Designing a minibinder against a type 11 methyltransferase

The target is a type 11 methyltransferase from Eubacteriales, possibly a single domain of the protein. Its binding site is a largely hydrophobic stretch of helices and adjoining loops, with a few polar and charged residues.

Target sequence: MEEIVYLNMVKMECNHWWYKGRREIISKLLNLYLSPDMKILDAGCGAGGNMVFLEKYGSVMGIDISPEMVEHCKKIGLMARRESVTRLSFEDQSFDLVLCLDVLEHLENDQKALEELKRVLRPGGLLLITVPSFSWLWGRHDELNQHYRRYDSGELQQILQSAGFQVERSTYFNFFLLPPVWLVRKLGRMLPAFGGKTDFQFGCGRLNLFFYAVMKLEAVLMDYVNLPIGVSQLILARKKESSP

Starting minibinder: MKEEVREIQLFFLQEMINATDDEEIKEKLKEVKEKIEEKYTKETFHAYLDLLREIFEKIQEAEGPGEHAEEEEEVFNFYFSQDGALAKALFPDE

Modelled complex:
Amino acid sequence: MEEIVYLNMVKMECNHWWYKGRREIISKLLNLYLSPDMKILDAGCGAGGNMVFLEKYGSVMGIDISPEMVEHCKKIGLMARRESVTRLSFEDQSFDLVLCLDVLEHLENDQKALEELKRVLRPGGLLLITVPSFSWLWGRHDELNQHYRRYDSGELQQILQSAGFQVERSTYFNFFLLPPVWLVRKLGRMLPAFGGKTDFQFGCGRLNLFFYAVMKLEAVLMDYVNLPIGVSQLILARKKESSP
Amino acid sequence: MKEEVREIQLFFLQEMINATDDEEIKEKLKEVKEKIEEKYTKETFHAYLDLLREIFEKIQEAEGPGEHAEEEEEVFNFYFSQDGALAKALFPDE
Repeated sequence: MEEIVYLNMVKMECNHWWYKGRREIISKLLNLYLSPDMKILDAGCGAGGNMVFLEKYGSVMGIDISPEMVEHCKKIGLMARRESVTRLSFEDQSFDLVLCLDVLEHLENDQKALEELKRVLRPGGLLLITVPSFSWLWGRHDELNQHYRRYDSGELQQILQSAGFQVERSTYFNFFLLPPVWLVRKLGRMLPAFGGKTDFQFGCGRLNLFFYAVMKLEAVLMDYVNLPIGVSQLILARKKESSP
Repeated sequence: MKEEVREIQLFFLQEMINATDDEEIKEKLKEVKEKIEEKYTKETFHAYLDLLREIFEKIQEAEGPGEHAEEEEEVFNFYFSQDGALAKALFPDE
């Protein structure tokens, strides 16, 4: 990867409304469950944006498959390793909290990843997952990001329960964007000459602030309700303490 | 929040205009975009949502029921059932 391409990706993680908005949602949710001196794994840590705010709650380790992202994390003083979430080098029950944010959709074998994430969590430990919603929202964005899947209603919850987790909270986000995103993807899919934009290209410039403001409003609403629909979904799950 | 929602709606209207070859849909999108540009009110907010519902229905009729048609309809019906609450929140004086 050329240095300029890698630096642009890092800048996007720092400044783009999608990444900033997701961090708002995640930080508000996690404040209800975080305690001091936690051992935290960010599985798929990217440029380390979530790790920075999590360090105030304990020790944070990141893993990512991109050597450029791992090196970036190290340069800014974060602990990171190049690993696949399907094959982690950590001992059993090493972490109190594991984040897996927009990672499972990139994996051919998401079950293997969940087995590893469960293995490295202590009993009663927390797993936070975000994924793209609904297979019928599939579009050019998913192809360009090399997704294997989107998760339909209830699907991820059932997978997690079968893997030995108890769902603590399930909510969607990007609720307000769902119909226009669906329509743009449907119109673009029907008209290939206009297909090819990713959803992350939306809201460049001044619009970045407007999209971010709407996501912050969604984060506030989540203090009171779970959102029943959205372009993405979030599940907080707890590893069961009993029984193999 | 009214100004942020207005600008996002205008952005998506233009993206849909650029994406469609259906001249009837394109003309309706341009008409709603022009109305919102001139004056953003509860009425033009509803005109936006009504048009999105209309386009959704046209796409569903043209493609026929897919494997996930029931879920798609349930999701969109829920979204559009929130129109009144959203409008009241954004235009409390109207």

All structures and outcomes here are predictions from a model, and none has been checked by experiment. The binder has 94 residues, and every residue named with a higher number belongs to the target. Each trial is compared with the working design, meaning the best so far, and its edits are dropped unless said to be kept.

Trial 1. What happens on changing Ile8 to Leu, Glu15 to Gly, Ile55 to Phe and Phe78 to Arg?

Result. Computed binding goes down sharply. Ile8 lay against Phe210, Phe211 and Val214, Glu15 formed a salt bridge with Lys197, Ile55 met Leu183, and Phe78 met Phe175, Pro228 and Ile229. The variant cannot be placed reliably. Glycine removes the charge and may loosen helix 1, but no edit can be singled out.

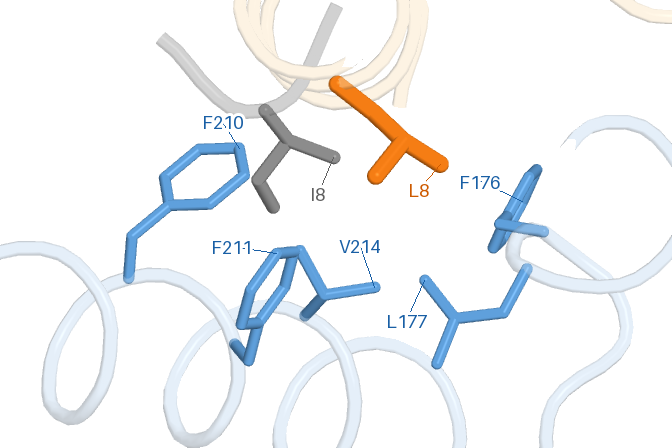
Ile8 to Leu near target Phe210, Phe211 and Val214, with the old side chain gray, the new one orange and target residues blue. Dashes in these pictures mark polar contacts in a single prediction; the text counts only contacts that most of the models share.

Trial 2. How does the design fare with Phe12 to Trp, Glu72 to Val and Phe78 to Asp?

Result. It is a better predicted binder and becomes the working design. Trp12 keeps Leu177, Pro180, Val181 and Phe211 and trades Phe202 for Val184. Val72 stays against Trp136 and replaces a hydrogen bond to Trp182 with nonpolar contact. Both plausibly suit their hydrophobic surroundings. Asp78 retains only Pro228, and binder Tyr79 loses its hydrogen bond to the Phe176 backbone, so the gain comes despite some losses.

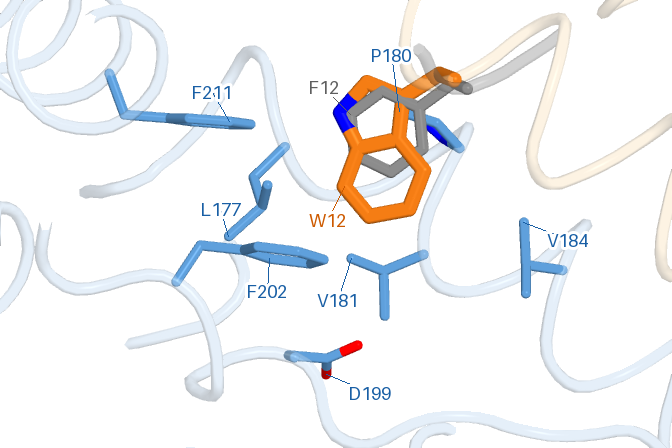
Phe12 to Trp among target Leu177, Pro180, Val181, Val184 and Phe211.

Trial 3. What follows from Asp21 to Glu, His68 to Phe, Gln82 to Met and Ala89 to Ile?

Result. Computed binding goes up, and these edits are kept. Met82 extends beyond Phe175 to Val225 and Pro228, while Ile89 reaches Leu221 and Tyr224 where alanine had no lasting contact. Phe68 stays on Trp136 but gives up the hydrogen bond to Ser135. Position 21 has no consistent partner before or after. Added hydrophobic coverage by helix 4 may explain the gain.

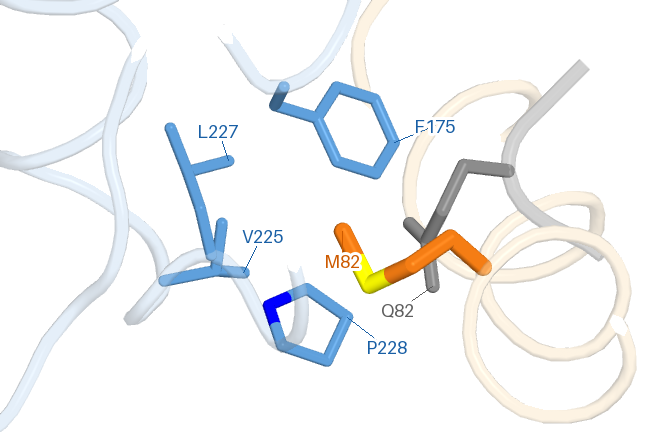
Gln82 to Met beside target Phe175, Val225, Leu227 and Pro228.

Trial 4. What is the effect of Leu52 to Met with Asp78 to Met?

Result. The pair is computed to be strongly unfavorable. Position 52 keeps Leu183, and Met78 meets Phe175 where aspartate only grazed Pro228 and Ile229. The binder shifts, however, and its N-terminal end loses Leu217 and Leu221. A local contact may have come at the expense of the overall fit.

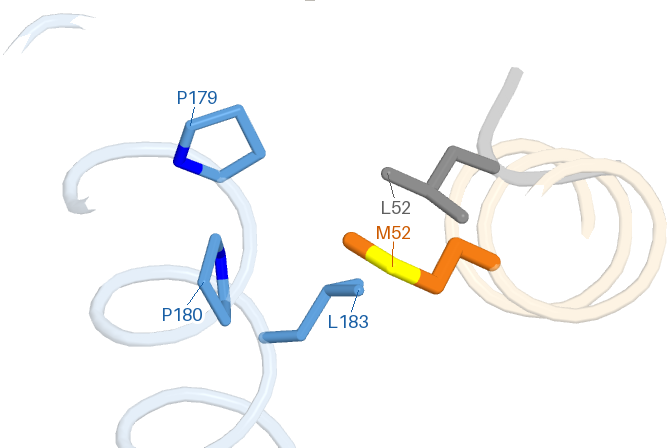
Leu52 to Met near target Pro179, Pro180 and Leu183.

Trial 5. How do Ile59 to Tyr and Phe76 to Leu compare with the working design?

Result. They come out far behind in the prediction, without a dependable bound structure. Ile59 rested on Trp182 and Lys186, and Phe76 on Pro179, Trp182 and Leu183. Enlarging one neighbor of Trp182 while shrinking another may spoil the fit around its ring.

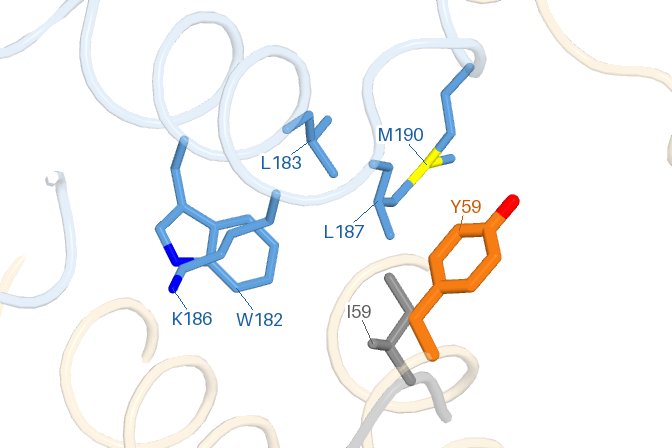
Ile59 to Tyr near target Trp182, Leu183 and Lys186.

Trial 6. What do Phe56 to Tyr and Leu86 to Asp do?

Result. They make a much poorer predicted binder. Tyr56 still meets Trp182, but Asp86 loses leucine's contacts with Phe175 and Leu221, and binder Trp12 loses Phe211. A carboxylate is costly to bury against nonpolar surface, making Asp86 a plausible cause, though the tyrosine may contribute.

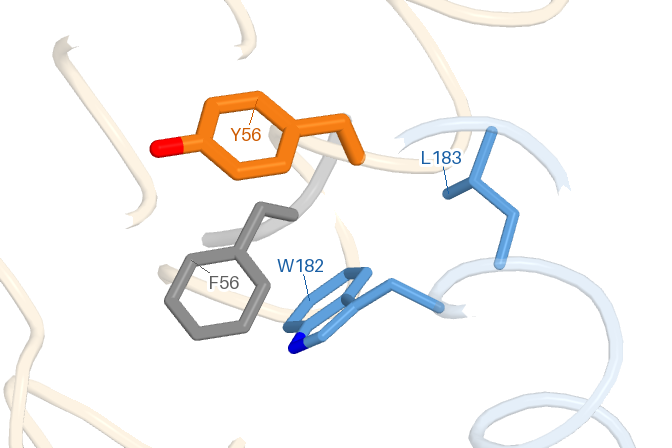
Phe56 to Tyr beside target Trp182 and Leu183.

Trial 7. What happens with Trp12 to Asn and Ala19 to Pro?

Result. Computed binding goes down steeply, and the binder's placement is uncertain. Trp12 spanned Leu177, Pro180, Val181, Val184 and Phe211, a patch that small, polar asparagine is unlikely to cover. Ala19 only brushed Val184, Leu187 and Gly188, but proline lacks a backbone amide hydrogen and may distort helix 1.

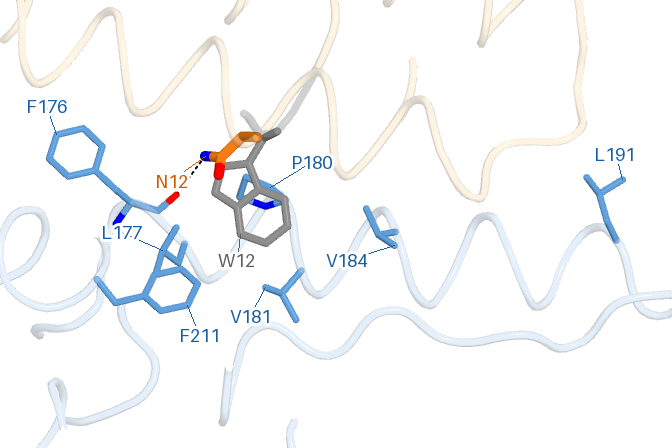
Trp12 to Asn among target Leu177, Pro180, Val181, Val184 and Phe211.

Trial 8. How does the prediction respond to Glu4 to Lys and Phe76 to Tyr?

Result. The variant comes out far behind in the prediction. Position 4 reverses its charge and nearly loses Leu217. Tyr76 keeps Pro179, Trp182 and Leu183 and adds a hydrogen bond to the Pro179 backbone. These contacts do not explain so large a drop, although burying a hydroxyl can cost more than its hydrogen bond repays.

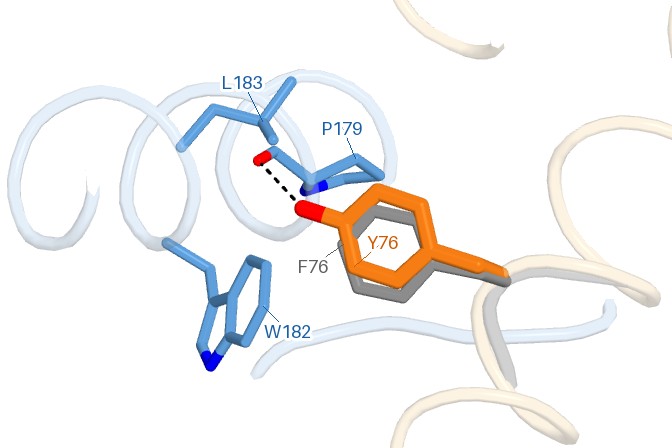
Phe76 to Tyr beside target Pro179, Trp182 and Leu183.

Trial 9. What comes of Val5 to Ser, Val72 to Gly and Tyr79 to Val?

Result. The set is computed to be highly unfavorable, and no trustworthy complex emerges. Val5 touched Phe176, Val72 lay against Trp136 and Trp182, and Tyr79 covered Phe175, Pro179 and Ile229. Each edit removes nonpolar surface, and glycine may also destabilize helix 4.

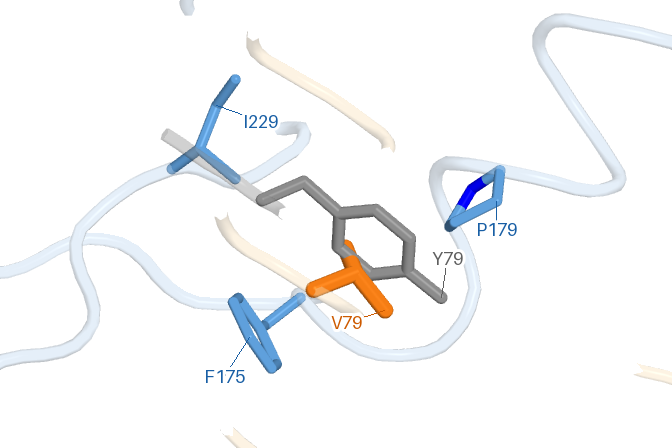
Tyr79 to Val near target Phe175, Pro179 and Ile229.

Trial 10. What about Met1 to Ile with Glu71 to Tyr?

Result. This is a far poorer predicted binder, with no reliable placement. Met1 lay along Leu217 and Leu221, and Glu71 skimmed Trp136. Branched isoleucine or bulky tyrosine might fit badly, but the old contacts leave the cause unclear.

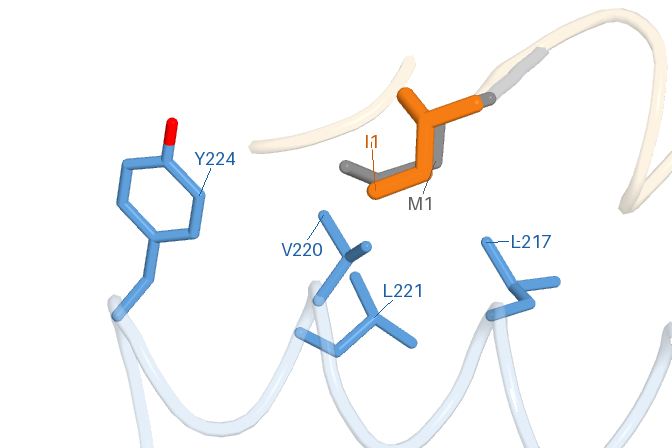
Met1 to Ile near target Leu217, Val220, Leu221 and Tyr224.

Trial 11. What is the effect of Ile8 to Val and Asp83 to Ala?

Result. The variant comes out ahead in the prediction and becomes the working design. Val8 keeps Val214 and exchanges Phe176 for Phe210 and Phe211, while binder Glu4 moves from Leu217 to Phe210 and Ala213. Ala83 lightly brushes Phe175, where aspartate had no stable contact. The smaller valine may let helix 1 settle differently, and removing a charge near Phe175 may also help.

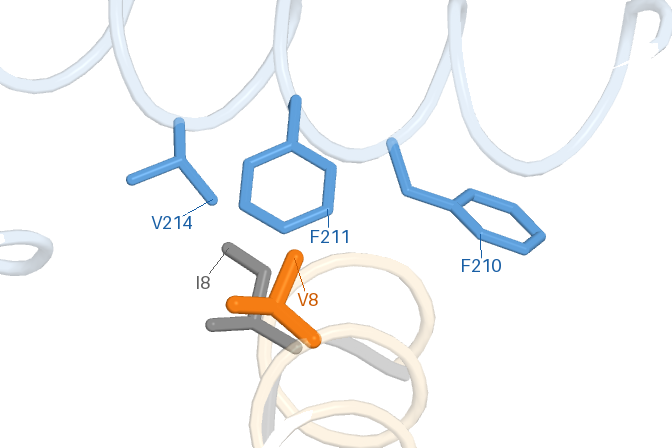
Ile8 to Val near target Phe210, Phe211 and Val214, with the old binder overlaid on the new pose.

Trial 12. How does the design fare with Phe11 to Tyr, Glu63 to Phe, Phe68 to Tyr and Phe76 to Met?

Result. Its computed binding goes down a long way. Phe63 meets Met190 but forfeits the salt bridge to Lys186, Met76 loses Leu183, and binder Glu71 loses its hydrogen bond to Trp136. Tyr11 trades Phe200 for Phe202, and Tyr68 adds Ser135. The losses plausibly outweigh the new contacts.

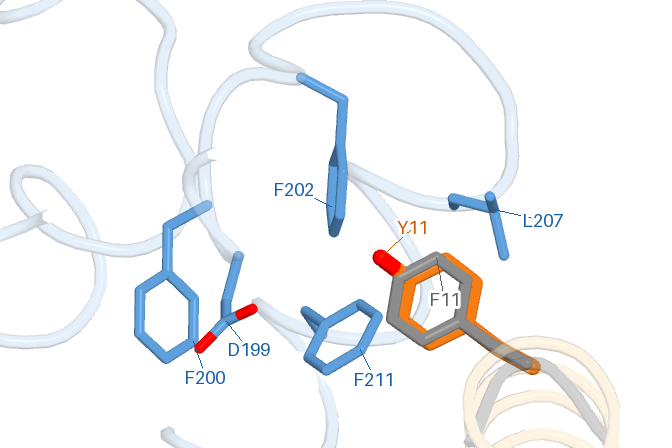
Phe11 to Tyr among target Phe200, Phe202, Leu207 and Phe211.

Trial 13. What follows from Tyr48 to Trp and Phe76 to Leu?

Result. The design is a much poorer predicted binder, and its bound position is unresolved. Tyr48 only grazed Pro180, whereas Phe76 sat against Pro179, Trp182 and Leu183. Leu76 also appeared in trial 5, which suggests that the ring matters, though neither trial isolates it.

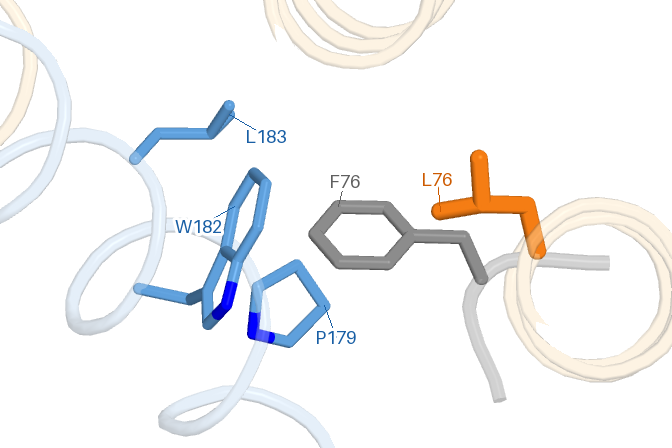
Phe76 to Leu near target Pro179, Trp182 and Leu183, with the variant overlaid on the earlier design's pose.

Trial 14. What do Glu7 to Tyr, Met16 to Ile, Ala19 to Val and Val72 to Trp do?

Result. Together they are computed to be very unfavorable. Tyr7 keeps Phe210, Ile16 loses Leu187, Val19 gains Val184, Gly188 and Phe194, and Trp72 adds Leu178. Elsewhere, binder Met1 loses Ala213 and Trp12 loses Phe200. Extra bulk may unseat other parts of the interface, but the contacts give no clear answer.

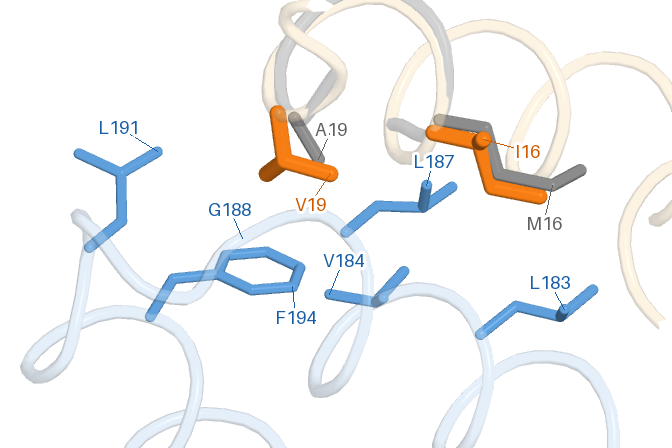
Ala19 to Val and Met16 to Ile near target Leu183, Val184, Leu187 and Phe194, with the old binder overlaid on the new pose.

Trial 15. What happens on changing Asp78 to Phe and Tyr79 to Trp?

Result. Computed binding goes down markedly. Phe78 adds Ile229 to its Pro228 contact, but Trp79 loses Phe176 and Ile229, and binder Met82 loses Leu227. Tryptophan may fit this spot less well than tyrosine, particularly beside another ring.

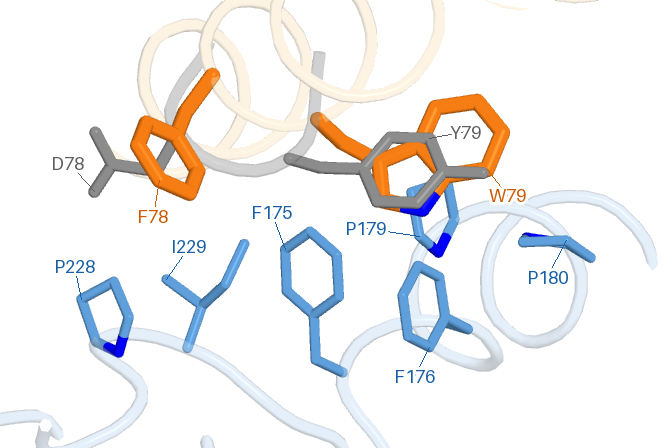
Tyr79 to Trp and Asp78 to Phe near target Phe175, Phe176, Pro179, Pro228 and Ile229.

Trial 16. How do Glu4 to Asp and Glu21 to Arg compare with the working design?

Result. In the prediction they come out far behind. The shorter Asp4 no longer reaches Phe210 or Ala213, while Arg21 gains Met190. Binder Met1, Trp12 and Tyr79 lose Ala213, Phe200 and Phe176, respectively. Glutamate's reach and charge together may help seat helix 1, which would also fit the lysine variant in trial 8.

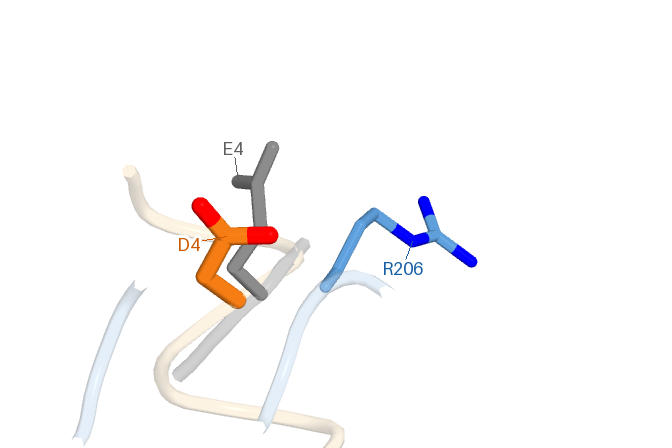
Glu4 to Asp with target Arg206, the old binder overlaid on the new pose.

Trial 17. What comes of Glu63 to Trp and Val72 to Trp?

Result. The pair is computed to be strongly unfavorable, leaving no credible bound arrangement. Tryptophan cannot replace the salt bridge from Glu63 to Lys186, and it may crowd Trp136 and Trp182 where Val72 fitted.

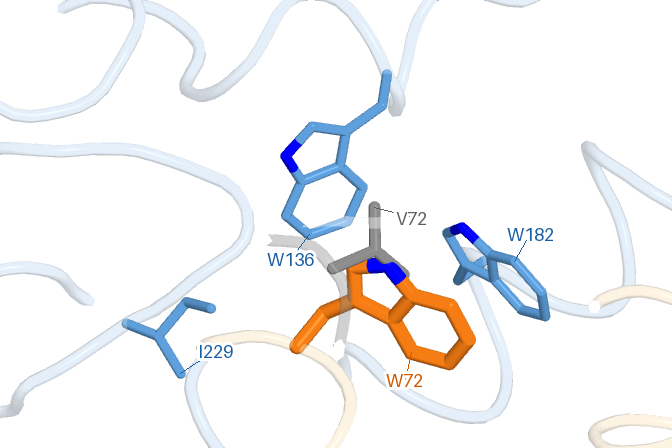
Val72 to Trp near target Trp136, Trp182 and Ile229.

The best design is the one from trial 11, which also carries the edits of trials 2 and 3. It is a far better predicted binder than the start, and its interface is modelled with confidence.

Final sequence: MKEEVREVQLFWLQEMINATEDEEIKEKLKEVKEKIEEKYTKETFHAYLDLLREIFEKIQEAEGPGEFAEEVEEVFNDYFSMAGALAKILFPDE

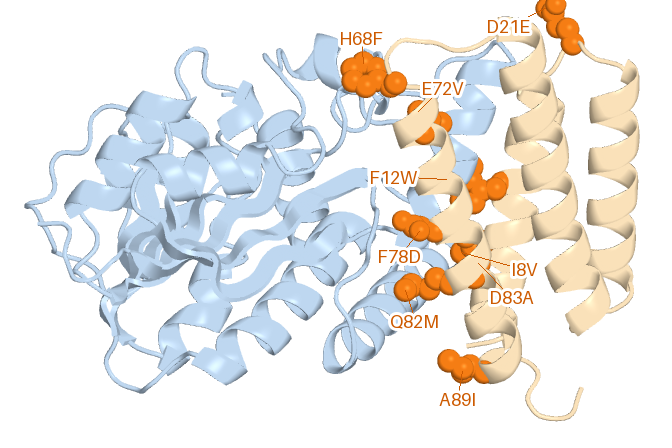
The whole final complex, with the target pale blue, the binder pale orange and side chains that differ from the start as orange spheres.

The predictions favor a closely fitted hydrophobic face, although preferences at single positions are inferences because edits always came in groups. On binder helix 1, they favor a small valine at 8 against Phe210, Phe211 and Val214, a broad tryptophan at 12 over Leu177, Pro180, Val181 and Val184, and glutamate at 4. On helix 3, nonpolar Phe56 and Ile59 meet Trp182, while acidic Glu63 pairs with Lys186. On helix 4, they favor compact Val72 against Trp136 and Trp182, Phe76 and Tyr79 around Pro179, and nonpolar Met82 and Leu86 by Phe175 and Phe176. Position 78 accommodates aspartate.

The predictions argue against replacing Phe76, even conservatively, putting small polar residues at 12 or 86, giving up the Lys186 salt bridge, or introducing glycine or proline into the helices. They also caution against assuming that more bulk means a better fit: tryptophan belongs to the best design at 12, but every variant carrying it at 63, 72 or 79 is a much poorer predicted binder.